Engineer: The target is bacterial lactoylglutathione lyase, with this sequence: MTEQADLINKLGLDSPTQVCLVVRELEQAAQYYENVLGIGPFVFPKIHYKEITYLGQPSDGYWEMAFARMGPLELELSCPLQTPSIYEDFLNEHGEGLHHLGFDIDDLDATIAQAESLGIGVLMSGRTDQGGFAHLDTRKVGGTIFEAIQRPAPRV

The starting minibinder is: DIEEELKEVVYEFANRYPPYEDDDDYVIWIILYKGYWYIFELNDEGIRLYEKYDADYKKYALEMLKQ

Analyst: Every structure and binding effect discussed here is a computational prediction, not a measurement.

Engineer: The first variant combines p.Phe13Met, p.Tyr17Arg, p.Leu32Phe and p.Gln67Asp. Binder Phe13 rests on target Val43 and Phe67, while binder Tyr17 touches target Ile47 and Phe67 and hydrogen-bonds to Glu74. Binder Leu32 covers target Ala30, Gln31 and Phe44, and binder Gln67 has a backbone hydrogen bond with target Lys46. How does it fare against the start?

Analyst: It is predicted to fare worse. The methionine adds target Ala68. The arginine forms a salt bridge with target Glu74, but loses Ile47 and sits near the like-charged Arg151. Binder Phe32 loses target Ala30, and the aspartate disengages. Repulsion and lost packing may contribute, but no substitution is isolated.

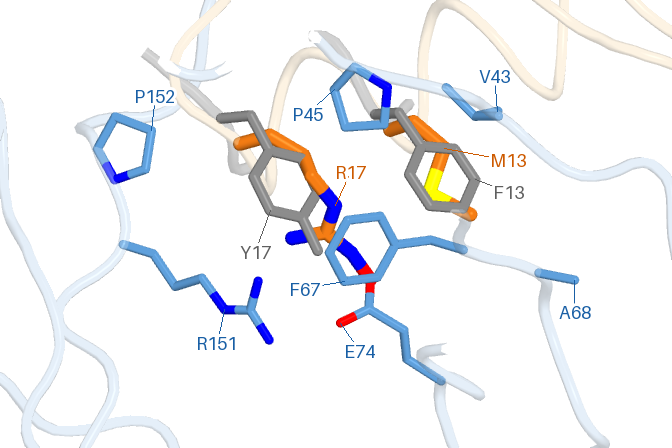
Binder p.Tyr17Arg and p.Phe13Met near target Val43, Phe67, Glu74 and Arg151, with old side chains gray, new ones orange and target residues blue. Throughout, dashed lines are the polar contacts of just the one model drawn; the text goes by what most predictions agree on, which may be fewer bonds.

Engineer: Binder Ile30 meets target Phe44 through both packing and a backbone hydrogen bond. Suppose p.Ile30Phe is introduced. What happens to binding?

Analyst: Little change is predicted, so the start remains the current lead. The packing goes but the backbone bond stays, which suggests that strand pairing matters more here.

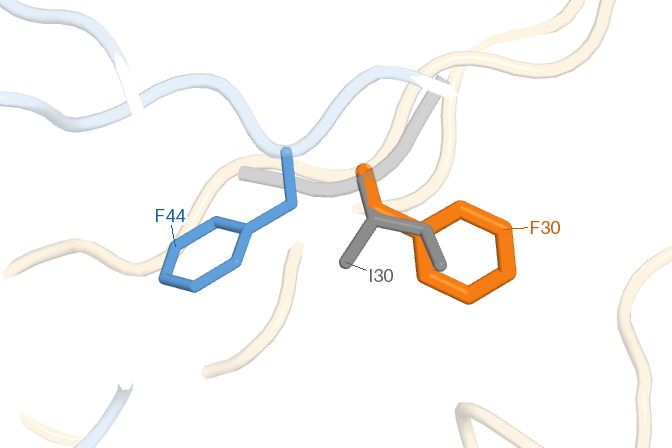
Binder p.Ile30Phe beside target Phe44.

Engineer: Next are p.Leu6Phe, p.Arg16Asn, p.Tyr17Met and p.Lys66Gln. Binder Leu6 touches target Pro41, binder Arg16 and Tyr17 both bond to target Glu74, and binder Lys66 grazes target Glu64. Is this a weaker binder?

Analyst: Yes, weaker in the prediction. Binder positions 6 and 66 hold no steady contact. The asparagine meets target Arg151, and the methionine lies on target Pro45 and Phe67. Neither bonds to target Glu74, and leaving that carboxylate without its partners is a plausible cost.

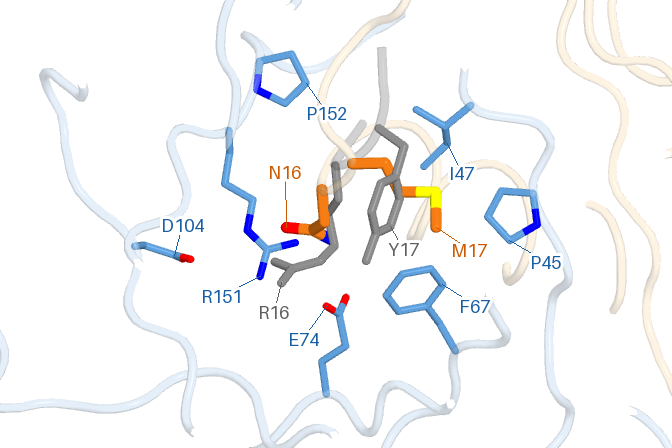
Binder p.Tyr17Met and p.Arg16Asn near target Pro45, Phe67, Glu74 and Arg151.

Engineer: Binder Tyr33 leans on target Pro41, and binder Leu62 on target Glu27 and Phe44. Is p.Tyr33Phe with p.Leu62Val harmful or helpful?

Analyst: Neither; the pair is modelled as roughly neutral and is not kept. The ring still meets target Pro41, so its hydroxyl seems dispensable. The shorter valine reaches only target Glu27.

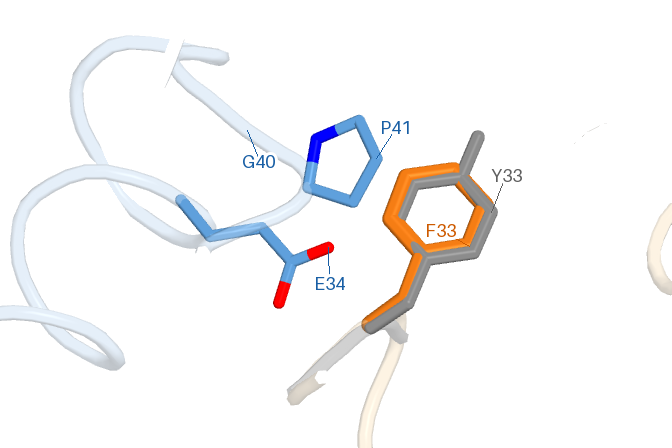
Binder p.Tyr33Phe near target Glu34, Gly40 and Pro41.

Engineer: Take p.Ile30Trp, p.Leu32Val, p.Tyr33Phe and p.Lys59Phe. The first three sit on the binder's first strand, facing target Ala30, Gln31, Pro41 and Phe44. Binder Lys59 brushes target Glu27. Describe how this variant binds.

Analyst: It is predicted to bind more weakly than the current lead. The strand's backbone bonds survive, but the tryptophan does not pack against target Phe44, the valine loses target Ala30, and binder Phe59 finds no partner. Similar packing losses are tolerated with p.Ile30Phe, so the contacts do not fully explain this.

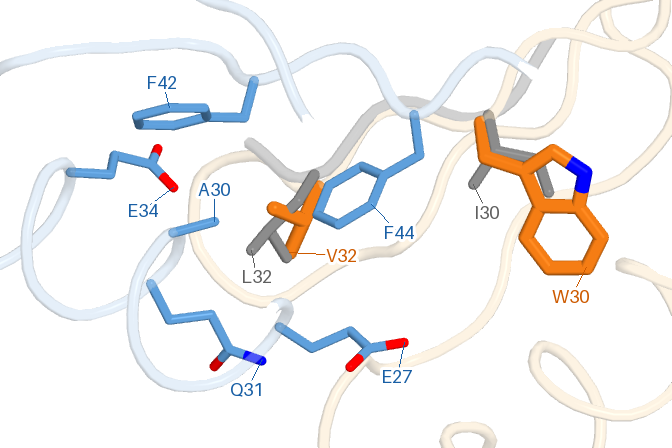
Binder p.Leu32Val and p.Ile30Trp near target Ala30, Gln31, Phe42 and Phe44.

Engineer: Binder Ala55, in a loop, only skims target Gln31. Does p.Ala55Lys compromise binding?

Analyst: No, its computed binding about matches the current lead, which stays. The lysine also just skims that glutamine, so its charge apparently finds little use.

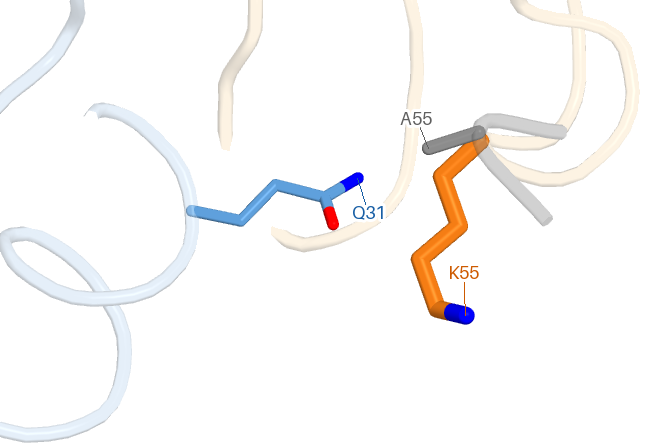
Binder p.Ala55Lys beside target Gln31.

Engineer: Now p.Ile30Val, p.Leu32Tyr and p.Lys58Gly. Binder Ile30 and Leu32 share target Phe44, with the leucine also on target Ala30 and Gln31. Binder Lys58 has no steady contact. How does this variant fare?

Analyst: Better, by prediction, and it becomes the current lead. The valine keeps its hold on target Phe44. The tyrosine lies along the target helix at Gln31, Glu34 and Asn35, hydrogen-bonding to the asparagine. A hydroxyl-bearing ring plausibly suits that polar surface, though the three substitutions cannot be separated.

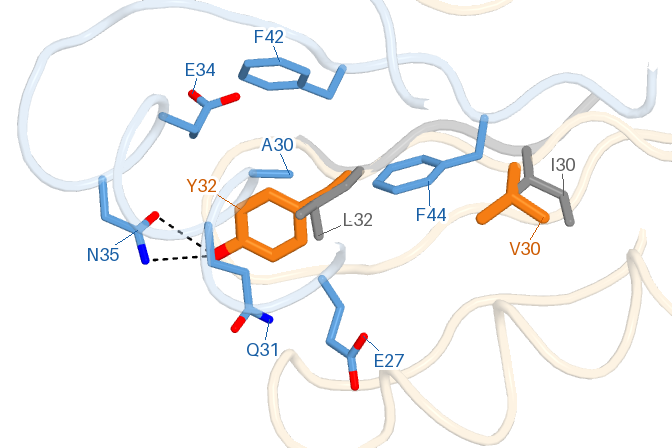
Binder p.Leu32Tyr and p.Ile30Val near target Gln31, Glu34, Asn35 and Phe44.

Engineer: At the binder's C-terminus, Leu65 rests on target Phe44, while the next two residues lightly touch target Glu64, Leu81 and Lys46. Suppose p.Leu65Phe, p.Lys66Asn and p.Gln67Glu go in. What happens?

Analyst: Little change in binding is expected, and they are not carried forward. The phenylalanine and asparagine make only glancing contacts, while the glutamate gains a backbone hydrogen bond with target Lys46. Gains and losses may cancel.

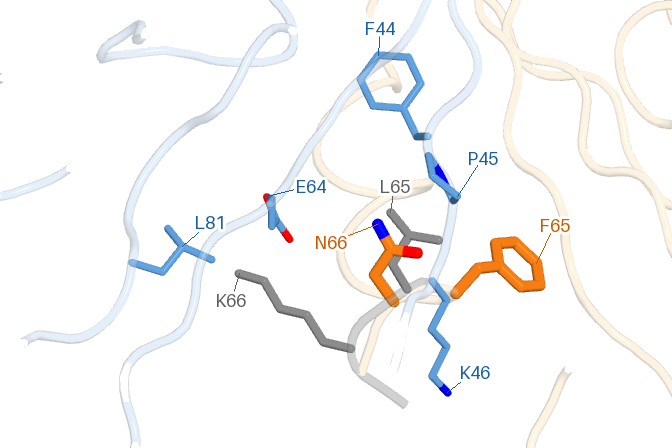
Binder p.Lys66Asn and p.Leu65Phe near target Phe44, Lys46 and Glu64.

Engineer: Binder Lys34 grazes target Glu34, and binder Trp37 covers target Glu27, Gln31 and Phe44. Do p.Lys34Arg and p.Trp37Tyr make a weaker binder?

Analyst: Not weaker, just about equivalent in the prediction, so the current lead stands. The arginine has a backbone hydrogen bond with target Glu34. The tyrosine keeps target Phe44 and hydrogen-bonds to Gln31, perhaps offsetting its smaller surface.

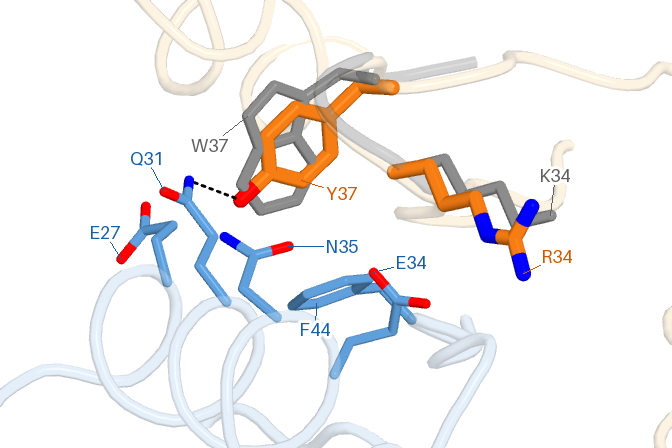
Binder p.Trp37Tyr and p.Lys34Arg near target Glu27, Gln31, Glu34 and Phe44.

Engineer: In the current lead, binder Tyr20 has no lasting contact and Tyr33 sits on target Pro41. Is p.Tyr20Thr with p.Tyr33His harmful or helpful?

Analyst: Helpful, as modelled, and both join the current lead. The threonine touches target His48. The histidine keeps target Pro41 and adds packing and a hydrogen bond with target Glu34. Salt bridges also appear from binder Glu12 to target Arg69 and binder Lys59 to target Glu27. A compact polar ring may suit the neighboring acid, but either substitution could be responsible.

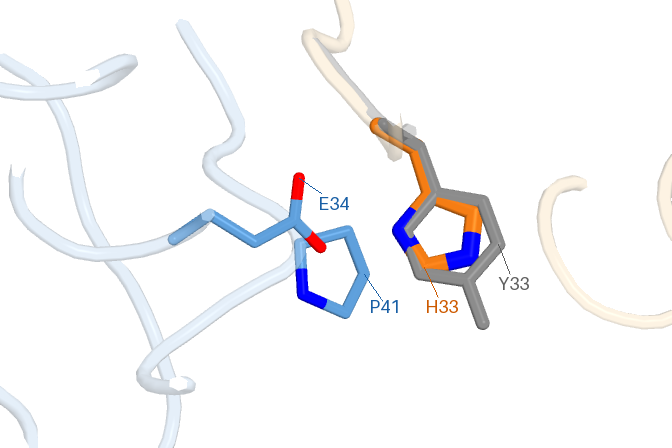
Binder p.Tyr33His near target Glu34 and Pro41.

Engineer: Binder Ile31, on the first strand, presses against target Val43. Describe how the p.Ile31Val variant binds.

Analyst: It is predicted to bind more tightly and becomes the current lead. The valine only brushes target Pro41, Phe42 and Val43, so its contacts do not explain the gain. Removing one methyl group might let the surfaces settle together.

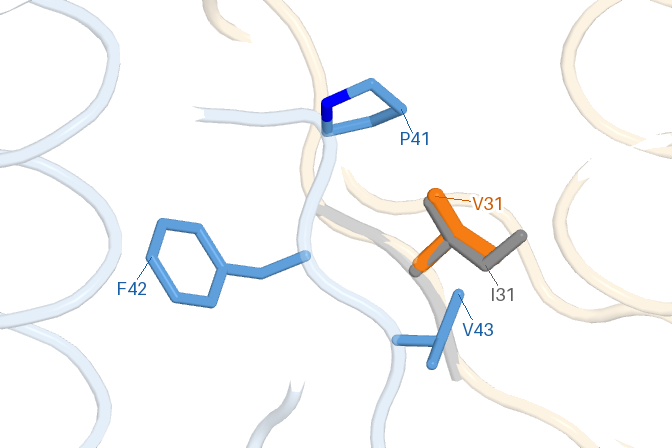
Binder p.Ile31Val near target Pro41, Phe42 and Val43.

Engineer: Consider p.Leu6Phe, p.Phe13Ser, p.Tyr17Trp and p.Val30Phe. Binder Leu6 and Val30 touch target Pro41 and Phe44, respectively. Binder Phe13 now covers target Val43, Phe67, Ala68 and Glu74, and binder Tyr17 hydrogen-bonds to target Gln18, Glu74 and Arg151. Does this compromise binding?

Analyst: Yes, predicted binding is far worse. The serine scarcely reaches target Val43 and Pro45. The tryptophan packs but makes none of the tyrosine's hydrogen bonds. Binder Phe6 keeps target Pro41, while binder Phe30 retains only its backbone bond. Uncovering a hydrophobic patch while breaking the adjacent polar network is a likely cause.

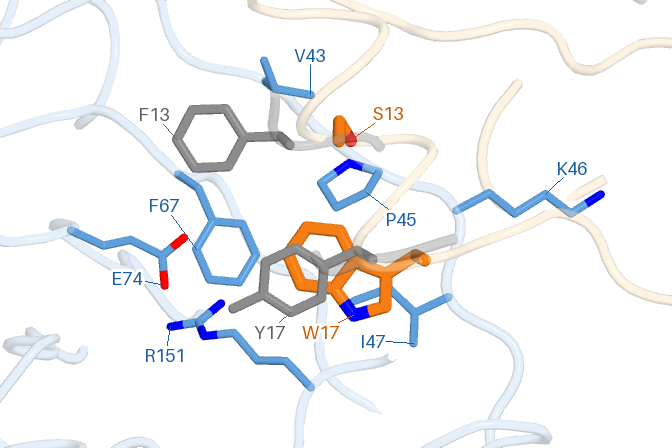
Binder p.Tyr17Trp and p.Phe13Ser near target Val43, Ile47, Phe67 and Glu74.

Engineer: Next come p.Arg16Lys, p.Tyr17Asn and p.Ile28Met. Binder Arg16 pairs with target Glu74, binder Tyr17 combines its hydrogen bonds with packing against target Ile47 and Phe67, and binder Ile28 has no steady contact. How does this fare?

Analyst: Worse, according to the prediction. The lysine keeps the salt bridge and the methionine stays uninvolved, but the asparagine holds only a hydrogen bond to target Arg151. It is probably too short to replace the tyrosine.

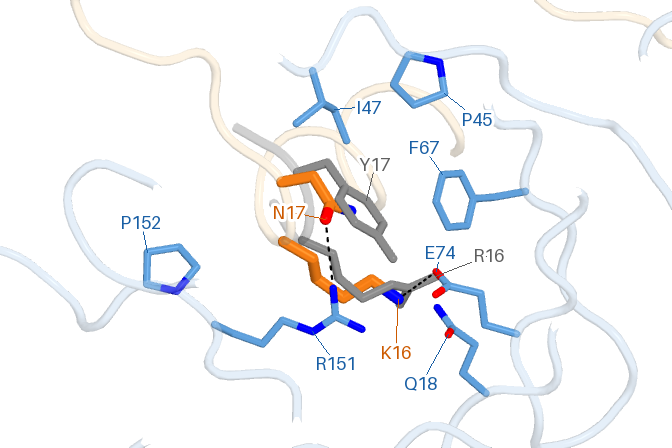
Binder p.Tyr17Asn and p.Arg16Lys near target Gln18, Phe67, Glu74 and Arg151.

Engineer: Suppose p.Arg16Lys comes alone, replacing the arginine that pairs with target Glu74 and leans on target Arg151. What happens?

Analyst: Probably little change in computed binding, and the arginine stays. The lysine loses that packing but preserves the salt bridge, so either positive side chain seems adequate. This also points toward p.Tyr17Asn as the previous variant's liability.

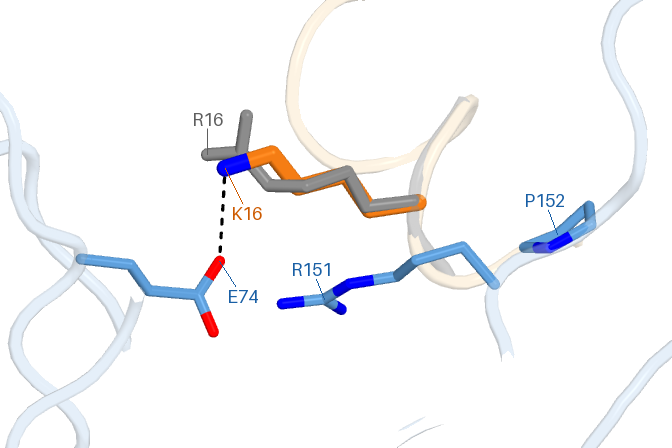
Binder p.Arg16Lys near target Glu74, Arg151 and Pro152.

Engineer: Take p.Arg16Asp, p.His33Gln, p.Lys59Tyr and p.Lys66Ser. In the current lead, binder Arg16 and Lys66 form salt bridges with target Glu74 and Glu64, respectively. Binder His33 bonds to target Glu34, and binder Lys59 grazes target Glu27. Is this a weaker binder?

Analyst: Yes, it is modelled as weaker. The aspartate puts negative charge beside target Glu74, the glutamine keeps only target Pro41, and the serine loses contact. The tyrosine remains peripheral. Repulsion and lost bonds to the target's acids probably combine.

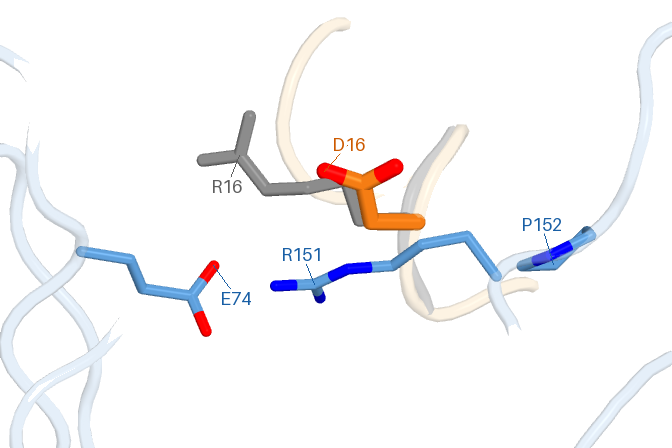
Binder p.Arg16Asp near target Glu74, Arg151 and Pro152.

Engineer: Now p.Glu5Tyr, p.Val9Leu, p.Ile47Val and p.Leu62Met. Binder Glu5 and Ile47 lack steady contacts, binder Val9 touches target Pro41, and binder Leu62 meets target Glu27 and Phe44. Harmful or helpful?

Analyst: Helpful in the prediction, making this the current lead. The tyrosine reaches target Pro41, and the leucine extends to target Val43 and Arg69. The methionine keeps its predecessor's partners, and the valine stays off the interface. Broader packing from the binder's first helix may explain the gain, though no substitution is isolated.

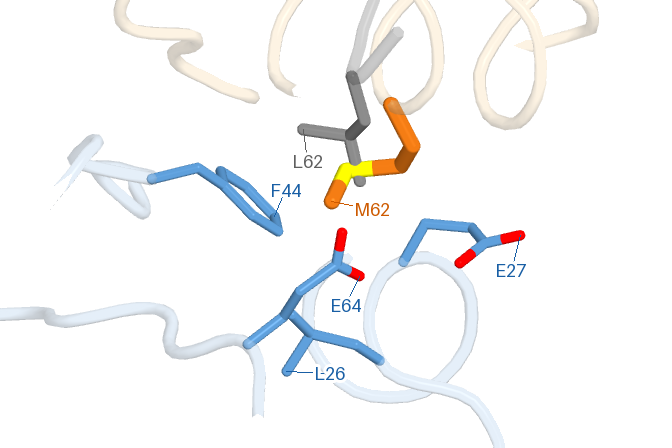
Binder p.Leu62Met near target Leu26, Glu27, Phe44 and Glu64.

Engineer: Which design is best overall?

Analyst: That last variant, with a confidently modelled interface and far better predicted binding than the start. It carries p.Glu5Tyr, p.Val9Leu, p.Tyr20Thr, p.Ile30Val, p.Ile31Val, p.Leu32Tyr, p.Tyr33His, p.Ile47Val, p.Lys58Gly and p.Leu62Met. Its sequence is: DIEEYLKELVYEFANRYPPTEDDDDYVIWVVYHKGYWYIFELNDEGVRLYEKYDADYGKYAMEMLKQ

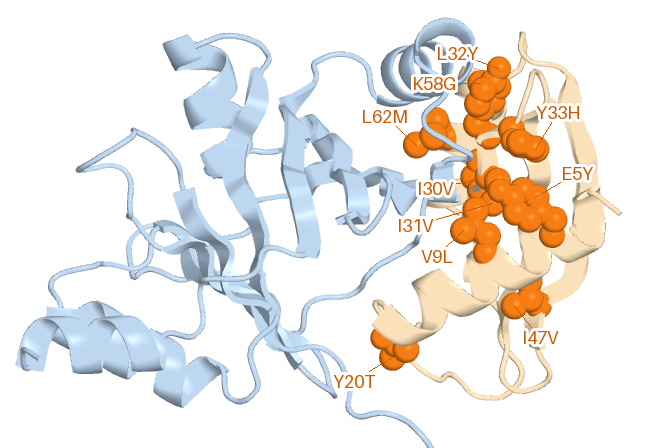
The whole final complex, with the target pale blue, the binder pale orange and side chains that differ from the start as orange spheres.

Engineer: What does this target want from a binder?

Analyst: The predictions favor a strand whose backbone pairs with target Phe44 and Phe42 through binder positions 30 and 32. Along it they favor compact valines at 30 and 31, then tyrosine at 32 and histidine at 33 to hydrogen-bond with target Asn35 and Glu34. Only the gain at 31 is traced to a single substitution.

On the binder's first helix and the following loop, they favor hydrophobic packing from positions 5, 6 and 9 around target Pro41, and phenylalanine at 13 over target Val43 and Phe67. Target Glu74 is best served by a positive charge at binder position 16 and tyrosine at 17, which both packs and hydrogen-bonds. Large nonpolar side chains at binder positions 37, 62 and 65 cover target Phe44, with some tolerance for change.

They disfavor variants that replace binder Tyr17, shrink Phe13, or remove or reverse the charge at 16, although each of those warnings rests on substitutions made in combination.